The target is oxalate decarboxylase OxdC.

Target sequence: MSQKDEFHNLEDGVGGLLRELAPGLTTRIFAGEQAMLSVVTIAPHASGTLHHHPEEQWGVLLEGTAIRVQGDEEIPVKKGDFWRTPGNVPHTMRAGPEGARVLDIFSPPRPEYRKPGKGFGA

Starting minibinder sequence: DRERLERNIANVRRALAKMSVGDLTPEQRAAAYAEMRRMMEEKGLPGSLEEQEQEYPEYFRRIGKREAMRLYARGILAELEAQLARQ

In silico complex, binder last:
């Protein structure tokens, strides 16, 4: 089956539920039944707040550079690096001088991200 | 579900096991945790530990960034364990 609802592009700014995560961090959220994808754009040097959630997360750095904070580690990441954040492990990220674009994947989908709102959820 | 809760407790315990142990007494840990909670409610903690030290220099000079993260993770673990006990 081919429908416009099922086909997306990471770069064109079209579709998804828009959400401001923090100043300088916005996302477009695409919820499926078993997984949720979030395309995050991070302005140069912008940072998320430290947070956690029960859903397992994978992330992929699509463009730019960043520092990933997870547990007590600070890990520099570049295009093509990807990571897993086990459920409830505290984490955040700060973009480098070029900003960053990140694909986040949650499984199961986060309920907080199914509705309009701000922030990283609970 | 209970299985996810148990996995997440294990996840946080593994993260804590990698963190350095501080010398705080239980009273000092409770006070430091309460102070951290106020900072989080106010502005949130910045994304990097360097930025955290810049925004809250007296706290992080006294407590240290590794112990501060450890305190945050211990709070998470306590809440998850309480949830499991109610199952």
């Amino acid at each position: 089956m081919s429908q416009k609802d099922e086909f997306h592009n990471l770069e064109d700014g079209v579709g998804g539920l828009l959400r401001e995560l923090a100043p300088g961090l916005t996302t477009r959220i695409f919820a499926g039944e078993q997984a949720m994808l979030s395309v995050v754009t991070i302005a140069p040097h912008a940072s998320g707040t430290l947070h956690h959630h029960p859903e397992e997360q994978w992330g992929v750095l699509l463009e730019g550079t960043a520092i990933r904070v997870q547990g007590d580690e600070e890990i520099p990441v570049k295009k093509g690096d990807f990571w897993r954040t086990p459920g409830n492990v505290p984490h955040t990220m700060r973009a480098g001088p070029e900003g960053a674009r990140v694909l986040d994947i949650f499984s199961p989908p986060r309920p907080e991200y199914r509705k309009p709102g701000k922030g990283f959820g609970a | 579900d209970r299985e996810r809760l148990e996995r997440n407790i294990a996840n946080v315990r593994r993260a804590l096991a990698k963190m350095s142990v501080g010398d705080l007494t239980p009273e000092q840990r409770a006070a430091a945790y309460a102070e951290m909670r106020r900072m989080m409610e106010e502005k949130g903690l910045p994304g990097s530990l360097e930025e955290q030290e810049q925004e809250y220099p007296e706290y992080f000079r006294r407590i240290g960034k590794r112990e501060a993260m450890r305190l945050y993770a211990r709070g998470i673990l306590a809440e998850l364990e309480a949830q499991l006990a109610r199952q």

Every structure and binding outcome described here is computed rather than measured.

The first design combines A15→M in helix 1, E42→A in helix 2 and G47→R in a loop, replacing binder residues that have no steady target contact. Once these edits are introduced, the predicted interaction persists essentially unaltered, and the starting binder remains the parent sequence. M15 rests against target G71 and P90, and R47 grazes target T49, L50 and H51, but binder M19 loses target G71. The gains and the loss may offset one another.

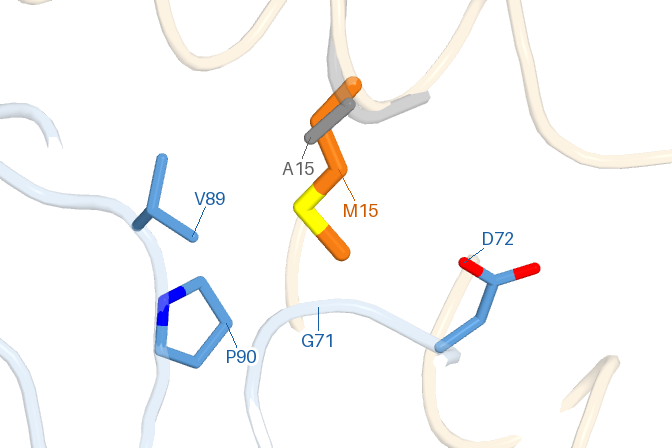
A15→M beside target G71, D72, V89 and P90, with the old side chain gray, the new one orange and target residues blue. Here and below, any dashes link polar atoms that lie close in one sampled model; only those that persist from model to model count as bonds in the text.

R4→Y replaces a helix 1 arginine that lies against target P54, while L49→A and E50→P alter helix 3 residues without steady contacts. Assuming the binder acquires these edits, the complex is expected to be less stable, so they are dropped. Y4 hydrogen bonds to the backbone of target P54 and E55 and touches P54 and P108. The pose shifts, and binder Y72 gains target H51 and H52. These additions do not explain the decline; proline may disturb helix 3, but its effect is not isolated.

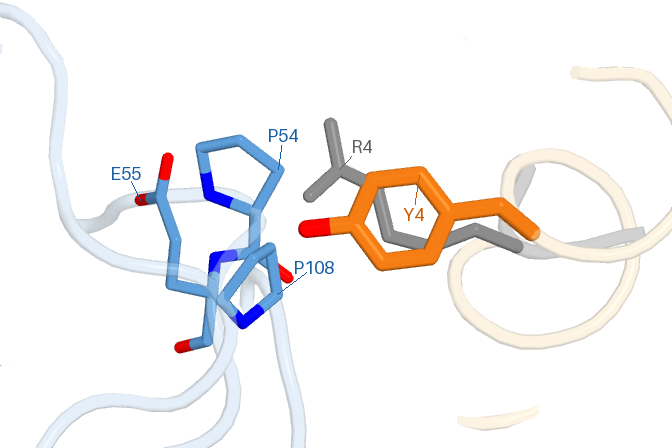
R4→Y with target P54, E55 and P108.

M19→Y changes a loop methionine that sits against target G71 and D72. The variant should bind less tightly than the parent sequence and is set aside. Y19 only brushes target D72, suggesting that a rigid ring cannot follow this target loop as a flexible methionine does.

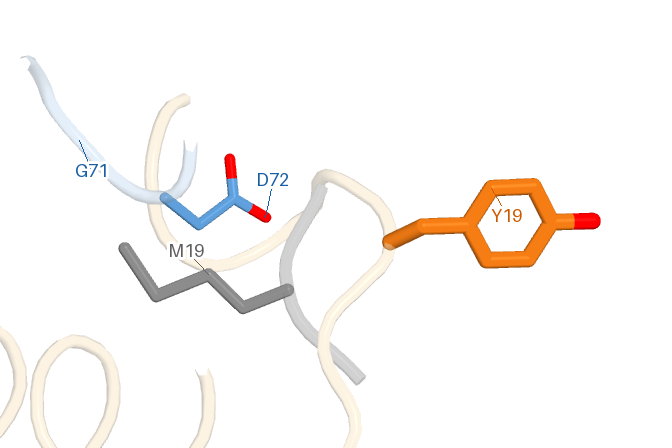
M19→Y with target G71 and D72.

L49→F enlarges a helix 3 residue that has no steady target contact. Were the binder to take on this edit, the predicted result would be a large loss of binding, so leucine stays. The variant cannot be placed reliably on the target. The original contacts offer no explanation, although the ring might disrupt the binder's own packing.

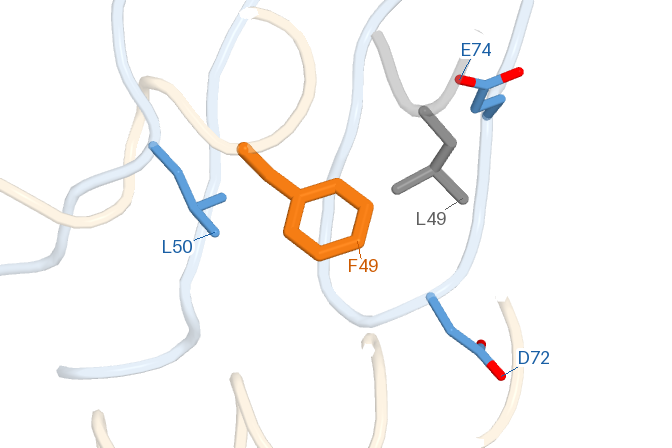
L49→F overlaid on the parent pose, with target L50, D72 and E74.

I76→M alters a helix 5 isoleucine that packs against target H52 and P90. When it is applied, contact with the target should weaken sharply, and the edit is discarded. No dependable pose emerges. The two target rings probably suit a compact, branched side chain better than a longer, more mobile one.

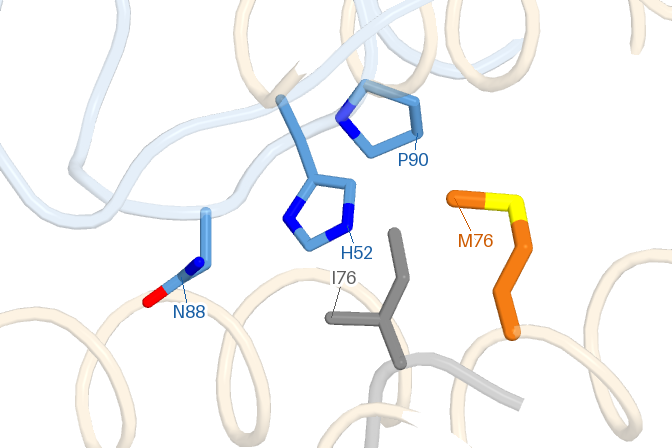
I76→M overlaid on the parent pose, with target H52, N88 and P90.

P46→T replaces a loop proline with no lasting target contact. Set against the parent sequence, the variant is a stronger predicted binder, and it becomes the new parent. T46 makes no steady contact either, so the benefit appears indirect. Removing proline's backbone constraint may help the loop and nearby helix 3 settle.

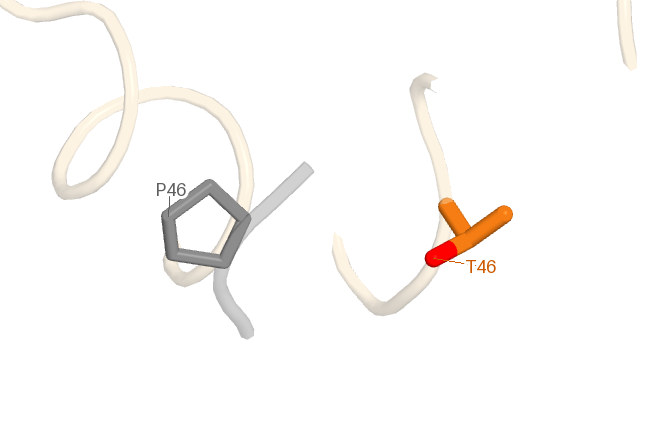
P46→T with the old binder overlaid on the new pose and no target residue near enough to draw.

V12→H changes the helix 1 valine that rests on target N88. Once it is introduced, the modelled interaction weakens greatly, and valine is retained. The binder's placement becomes uncertain, plausibly because a larger, polar ring fits poorly where helix 1 meets this target loop.

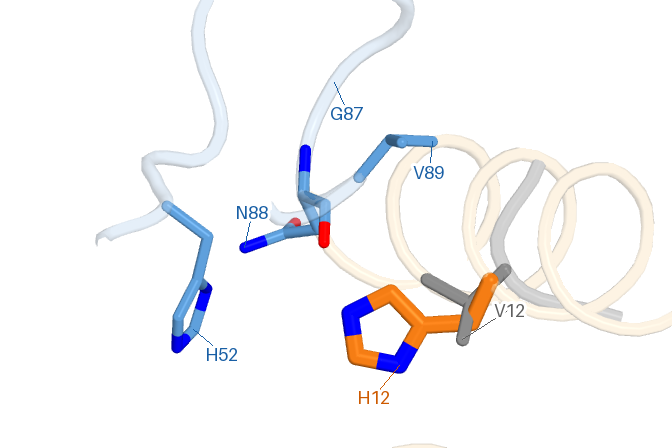
V12→H overlaid on the parent pose, with target H52, G87, N88 and V89.

N11→G removes a helix 1 side chain that touches target P86 and hydrogen bonds to the backbone of target G87. Assuming the binder acquires it, the complex is predicted to be far less stable, so the parent sequence stands. No reliable arrangement is found. Glycine has no amide side chain to supply that bond and may also loosen the helix.

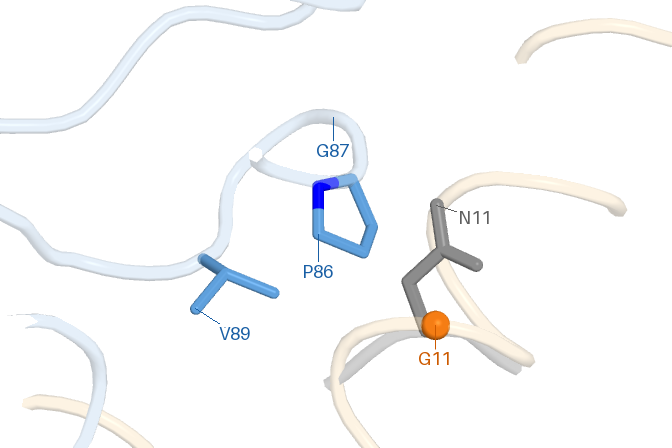
N11→G with target P86, G87 and V89.

S20→K alters a loop residue whose backbone hydrogen bonds to target D72. This variant should bind more tightly than the parent sequence and is carried forward. K20 keeps the bond. Elsewhere, binder L49 gains a backbone-to-backbone hydrogen bond with target L50, and binder Y72 bonds to the backbone of that leucine and meets target H51. Salt bridges from binder K65 to target E74 and from binder R66 to target D72 disappear. Lysine's charge may suit the acidic neighbourhood, but it forms no salt bridge, and the gain may instead reflect closer seating around target L50.

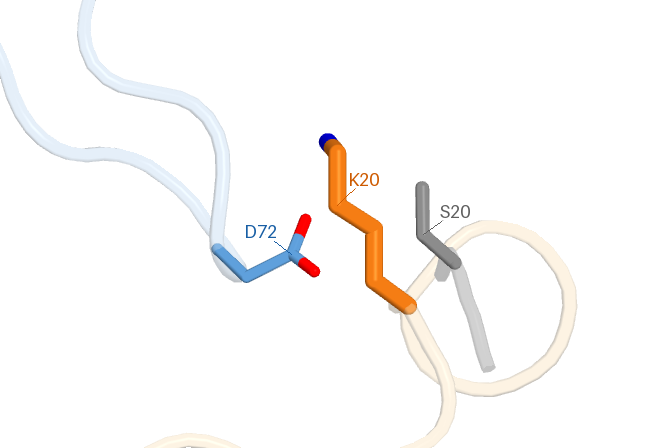
S20→K with target D72.

The next design joins A15→Q in helix 1, R61→K in helix 4 and M69→I in helix 5. In the current parent, A15 touches target V89, R61 has no steady partner and M69 touches target D72. Were the binder to take on these edits, the expected result would be improved binding, and all three enter the parent sequence. Q15 reaches target G71 as well as V89, I69 reaches target L50 as well as D72, and K61 stays off the interface. Broader packing is a plausible cause, though no single edit can be credited.

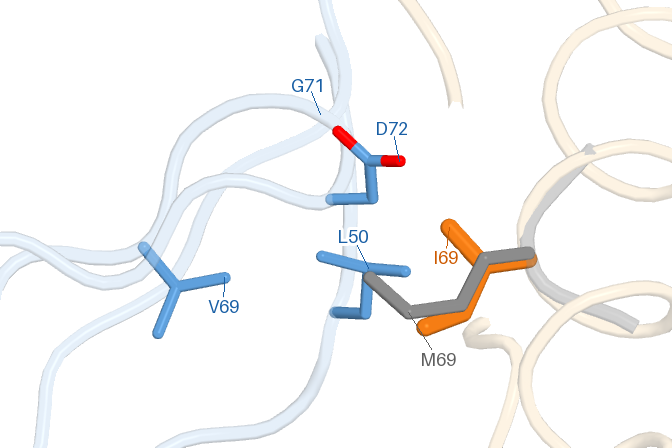
M69→I with target L50, V69, G71 and D72.

V12→A is combined with Y72→S and I76→M in helix 5. V12 contacts target N88, I76 contacts target H52 and P90, and Y72 lies against target L50, H51, H52 and P90 while bonding to the L50 backbone. When these edits are applied, contact with the target should weaken severely, and none is kept. The pose is unresolved. Losing the tyrosine ring is probably costly, but I76→M was already damaging alone and could suffice.

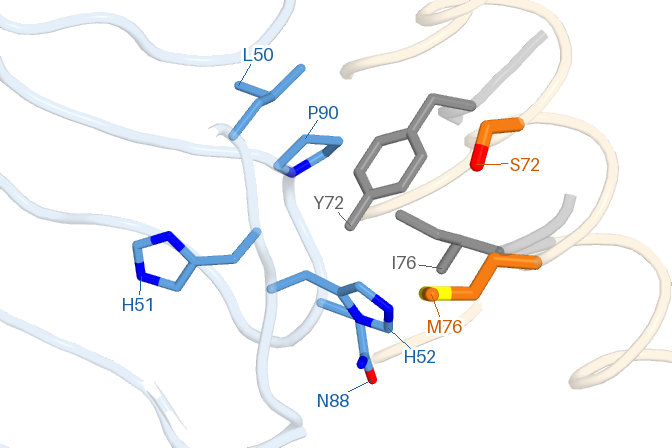
I76→M and Y72→S overlaid on the parent pose, with target L50, H51, H52, N88 and P90.

N8→Q and Q15→L in helix 1 accompany Y72→M. N8 hydrogen bonds to target N88 and the target P54 backbone and touches G87 and N88; Q15 meets target G71 and V89; Y72 spans target L50 to H52 and P90. Against the parent sequence, this variant is a much weaker predicted binder and is rejected. It has no trustworthy pose. Lengthening the amide at position 8 or removing the ring and hydroxyl at 72 could spoil hydrogen bonding, but the three effects cannot be separated.

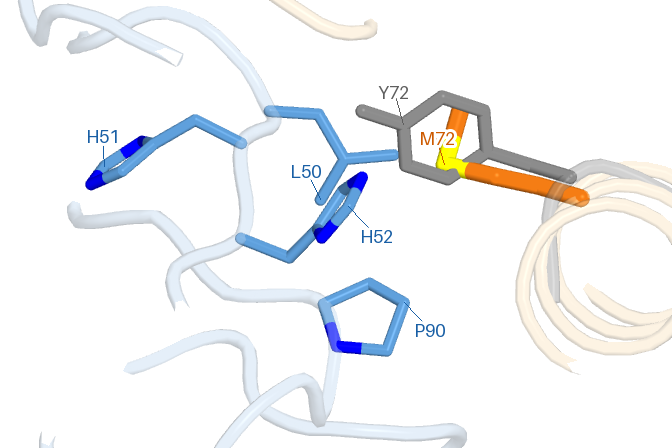
Y72→M with target L50, H51, H52 and P90.

M19→R puts a charge at the loop position that touches target G71 and D72. Once it is introduced, the computed interaction weakens, so methionine stays. R19 holds no steady contact. Binder R66 now touches target D72 and binder R70 forms a salt bridge with it, but the backbone bonds from binder K20 and L49 vanish, as does the contact of binder Y72 with target H51. As with tyrosine here, losing methionine's close packing seems to be the cost.

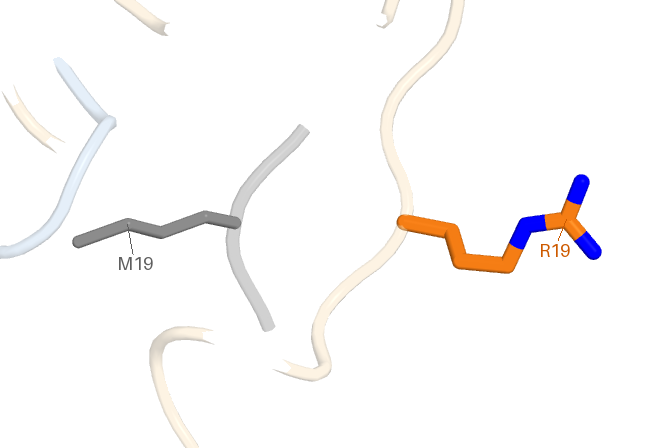
M19→R with the old binder overlaid on the new pose and no target residue near enough to draw.

V12→M is made together with E50→R in helix 3 and A73→G in helix 5. V12 rests on target N88, E50 now touches target T49 and bonds to the target L50 backbone, and A73 grazes target P90. Assuming the binder acquires all three, the complex should be much less stable, and the parent sequence is unchanged. No convincing placement results. Crowding at position 12, a lost bond at 50 and a more flexible helix 5 are all possible causes.

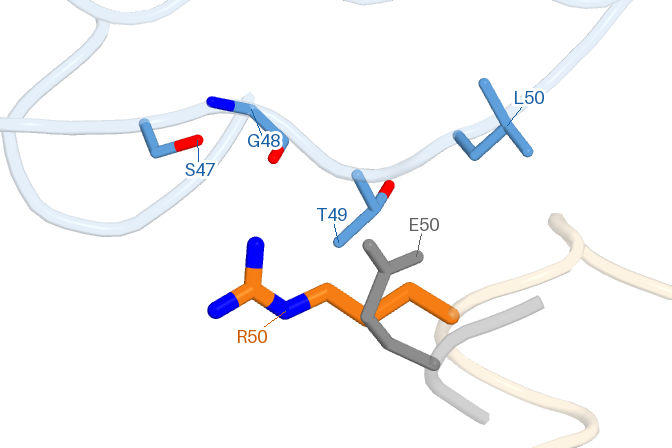
E50→R overlaid on the parent pose, with target S47, G48, T49 and L50.

I69→L moves the branch point of a helix 5 side chain that contacts target L50 and D72. The variant should bind less tightly than the parent sequence and is not adopted. L69 retains only target D72, while binder M19 loses target G71 and binder Y72 loses target H51. Isoleucine's branching near the backbone seems to fit better and to support neighbouring contacts.

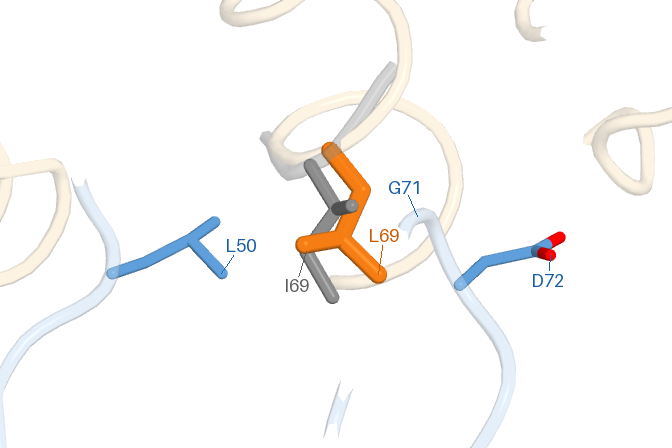
I69→L with target L50, G71 and D72.

N8→M, S48→W and I76→T replace, respectively, the asparagine bonded to target P54 and N88, a loop serine against target T49, and the isoleucine on target H52 and P90. Were the binder to take these on, the predicted result would be a large loss of binding, so they are abandoned. The complex has no well-defined pose. Lost hydrogen bonds, added bulk and reduced nonpolar surface could each contribute.

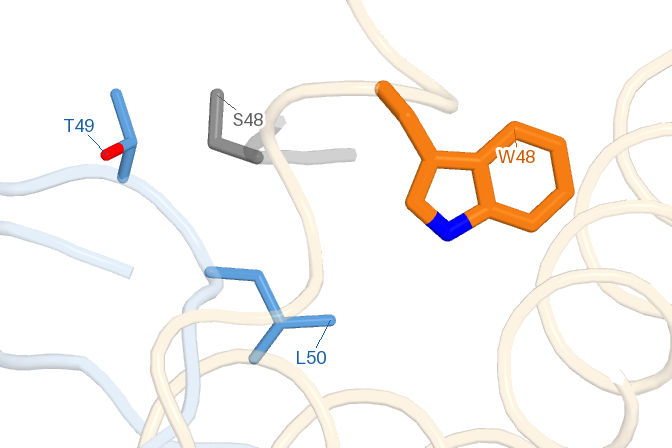
S48→W overlaid on the parent pose, with target T49 and L50.

R4→A, V12→L and I69→M alter the residues touching target P54, target N88, and target L50 and D72, respectively. When they are applied, contact with the target should weaken greatly, and the parent sequence is kept. A4 loses target P54, L12 still meets target N88, and M69 keeps only target D72. Binder M19 and S48 lose target G71 and T49, and binder L49 loses its backbone bond. The binder appears less closely seated overall, with no one edit identifiable as the cause.

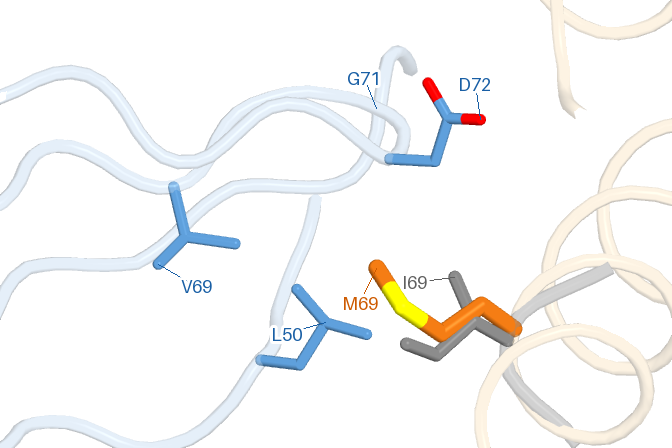
I69→M with target L50, V69, G71 and D72.

N11→L gives a nonpolar side chain of similar size to the helix 1 position that touches target P86 and bonds to the target G87 backbone. Set against the parent sequence, the variant is a far weaker predicted binder and is dropped. Its position on the target is uncertain. Since both glycine and helix-friendly leucine fare badly, the asparagine's hydrogen bond is probably what matters.

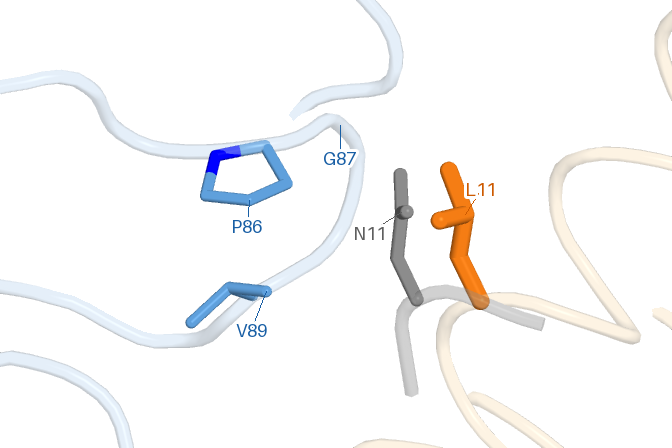
N11→L with target P86, G87 and V89.

The best design overall carries A15→Q, S20→K, P46→T, R61→K and M69→I. It is predicted to bind far better than the starting binder, with a confidently modelled interface.

Final sequence: DRERLERNIANVRRQLAKMKVGDLTPEQRAAAYAEMRRMMEEKGLTGSLEEQEQEYPEYFKRIGKREAIRLYARGILAELEAQLARQ

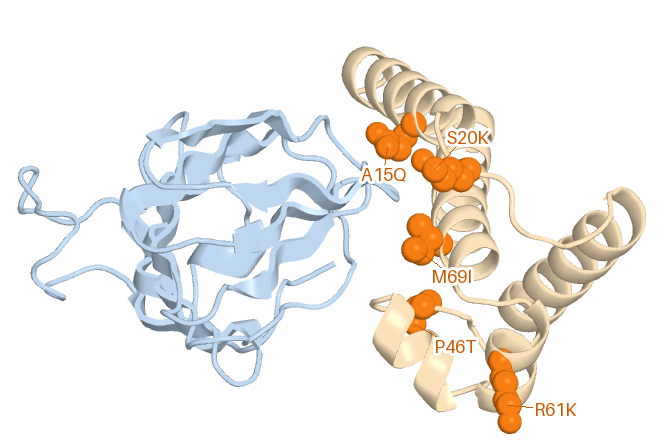
The whole final complex, with the target pale blue, the binder pale orange and side chains that differ from the start as orange spheres.

The predictions favor a binder that fits closely against the target's loops and hydrogen bonds to their backbone. On helix 1, they favor asparagine at 11 for target P86 and G87, and compact valine at 12 for target N88. Binder N8 bonds to target P54 and N88, R4 covers target P54 and Q15 meets target G71 and V89, although these three positions are varied only alongside other edits. On helix 5, the preference is for isoleucine at 69, against target L50 and D72, and at 76, against target H52 and P90. Between them, binder Y72, also varied only in combination, supplies both ring packing and a hydrogen bond, while the untested L80 touches target N88.

Outside these helices, the predictions favor flexible methionine at 19 and lysine at 20 beside target D72, and threonine over proline at 46. Binder S48, L49 and E50 lie along target T49 and L50, with leucine preferred to phenylalanine at binder position 49. The models argue against adding bulk at 12, placing tyrosine or arginine at 19, removing the amide at 11, or treating similar nonpolar side chains as interchangeable at 69 and 76. They also suggest that salt bridges to target D72 are a poor exchange for close packing and backbone hydrogen bonds around target L50.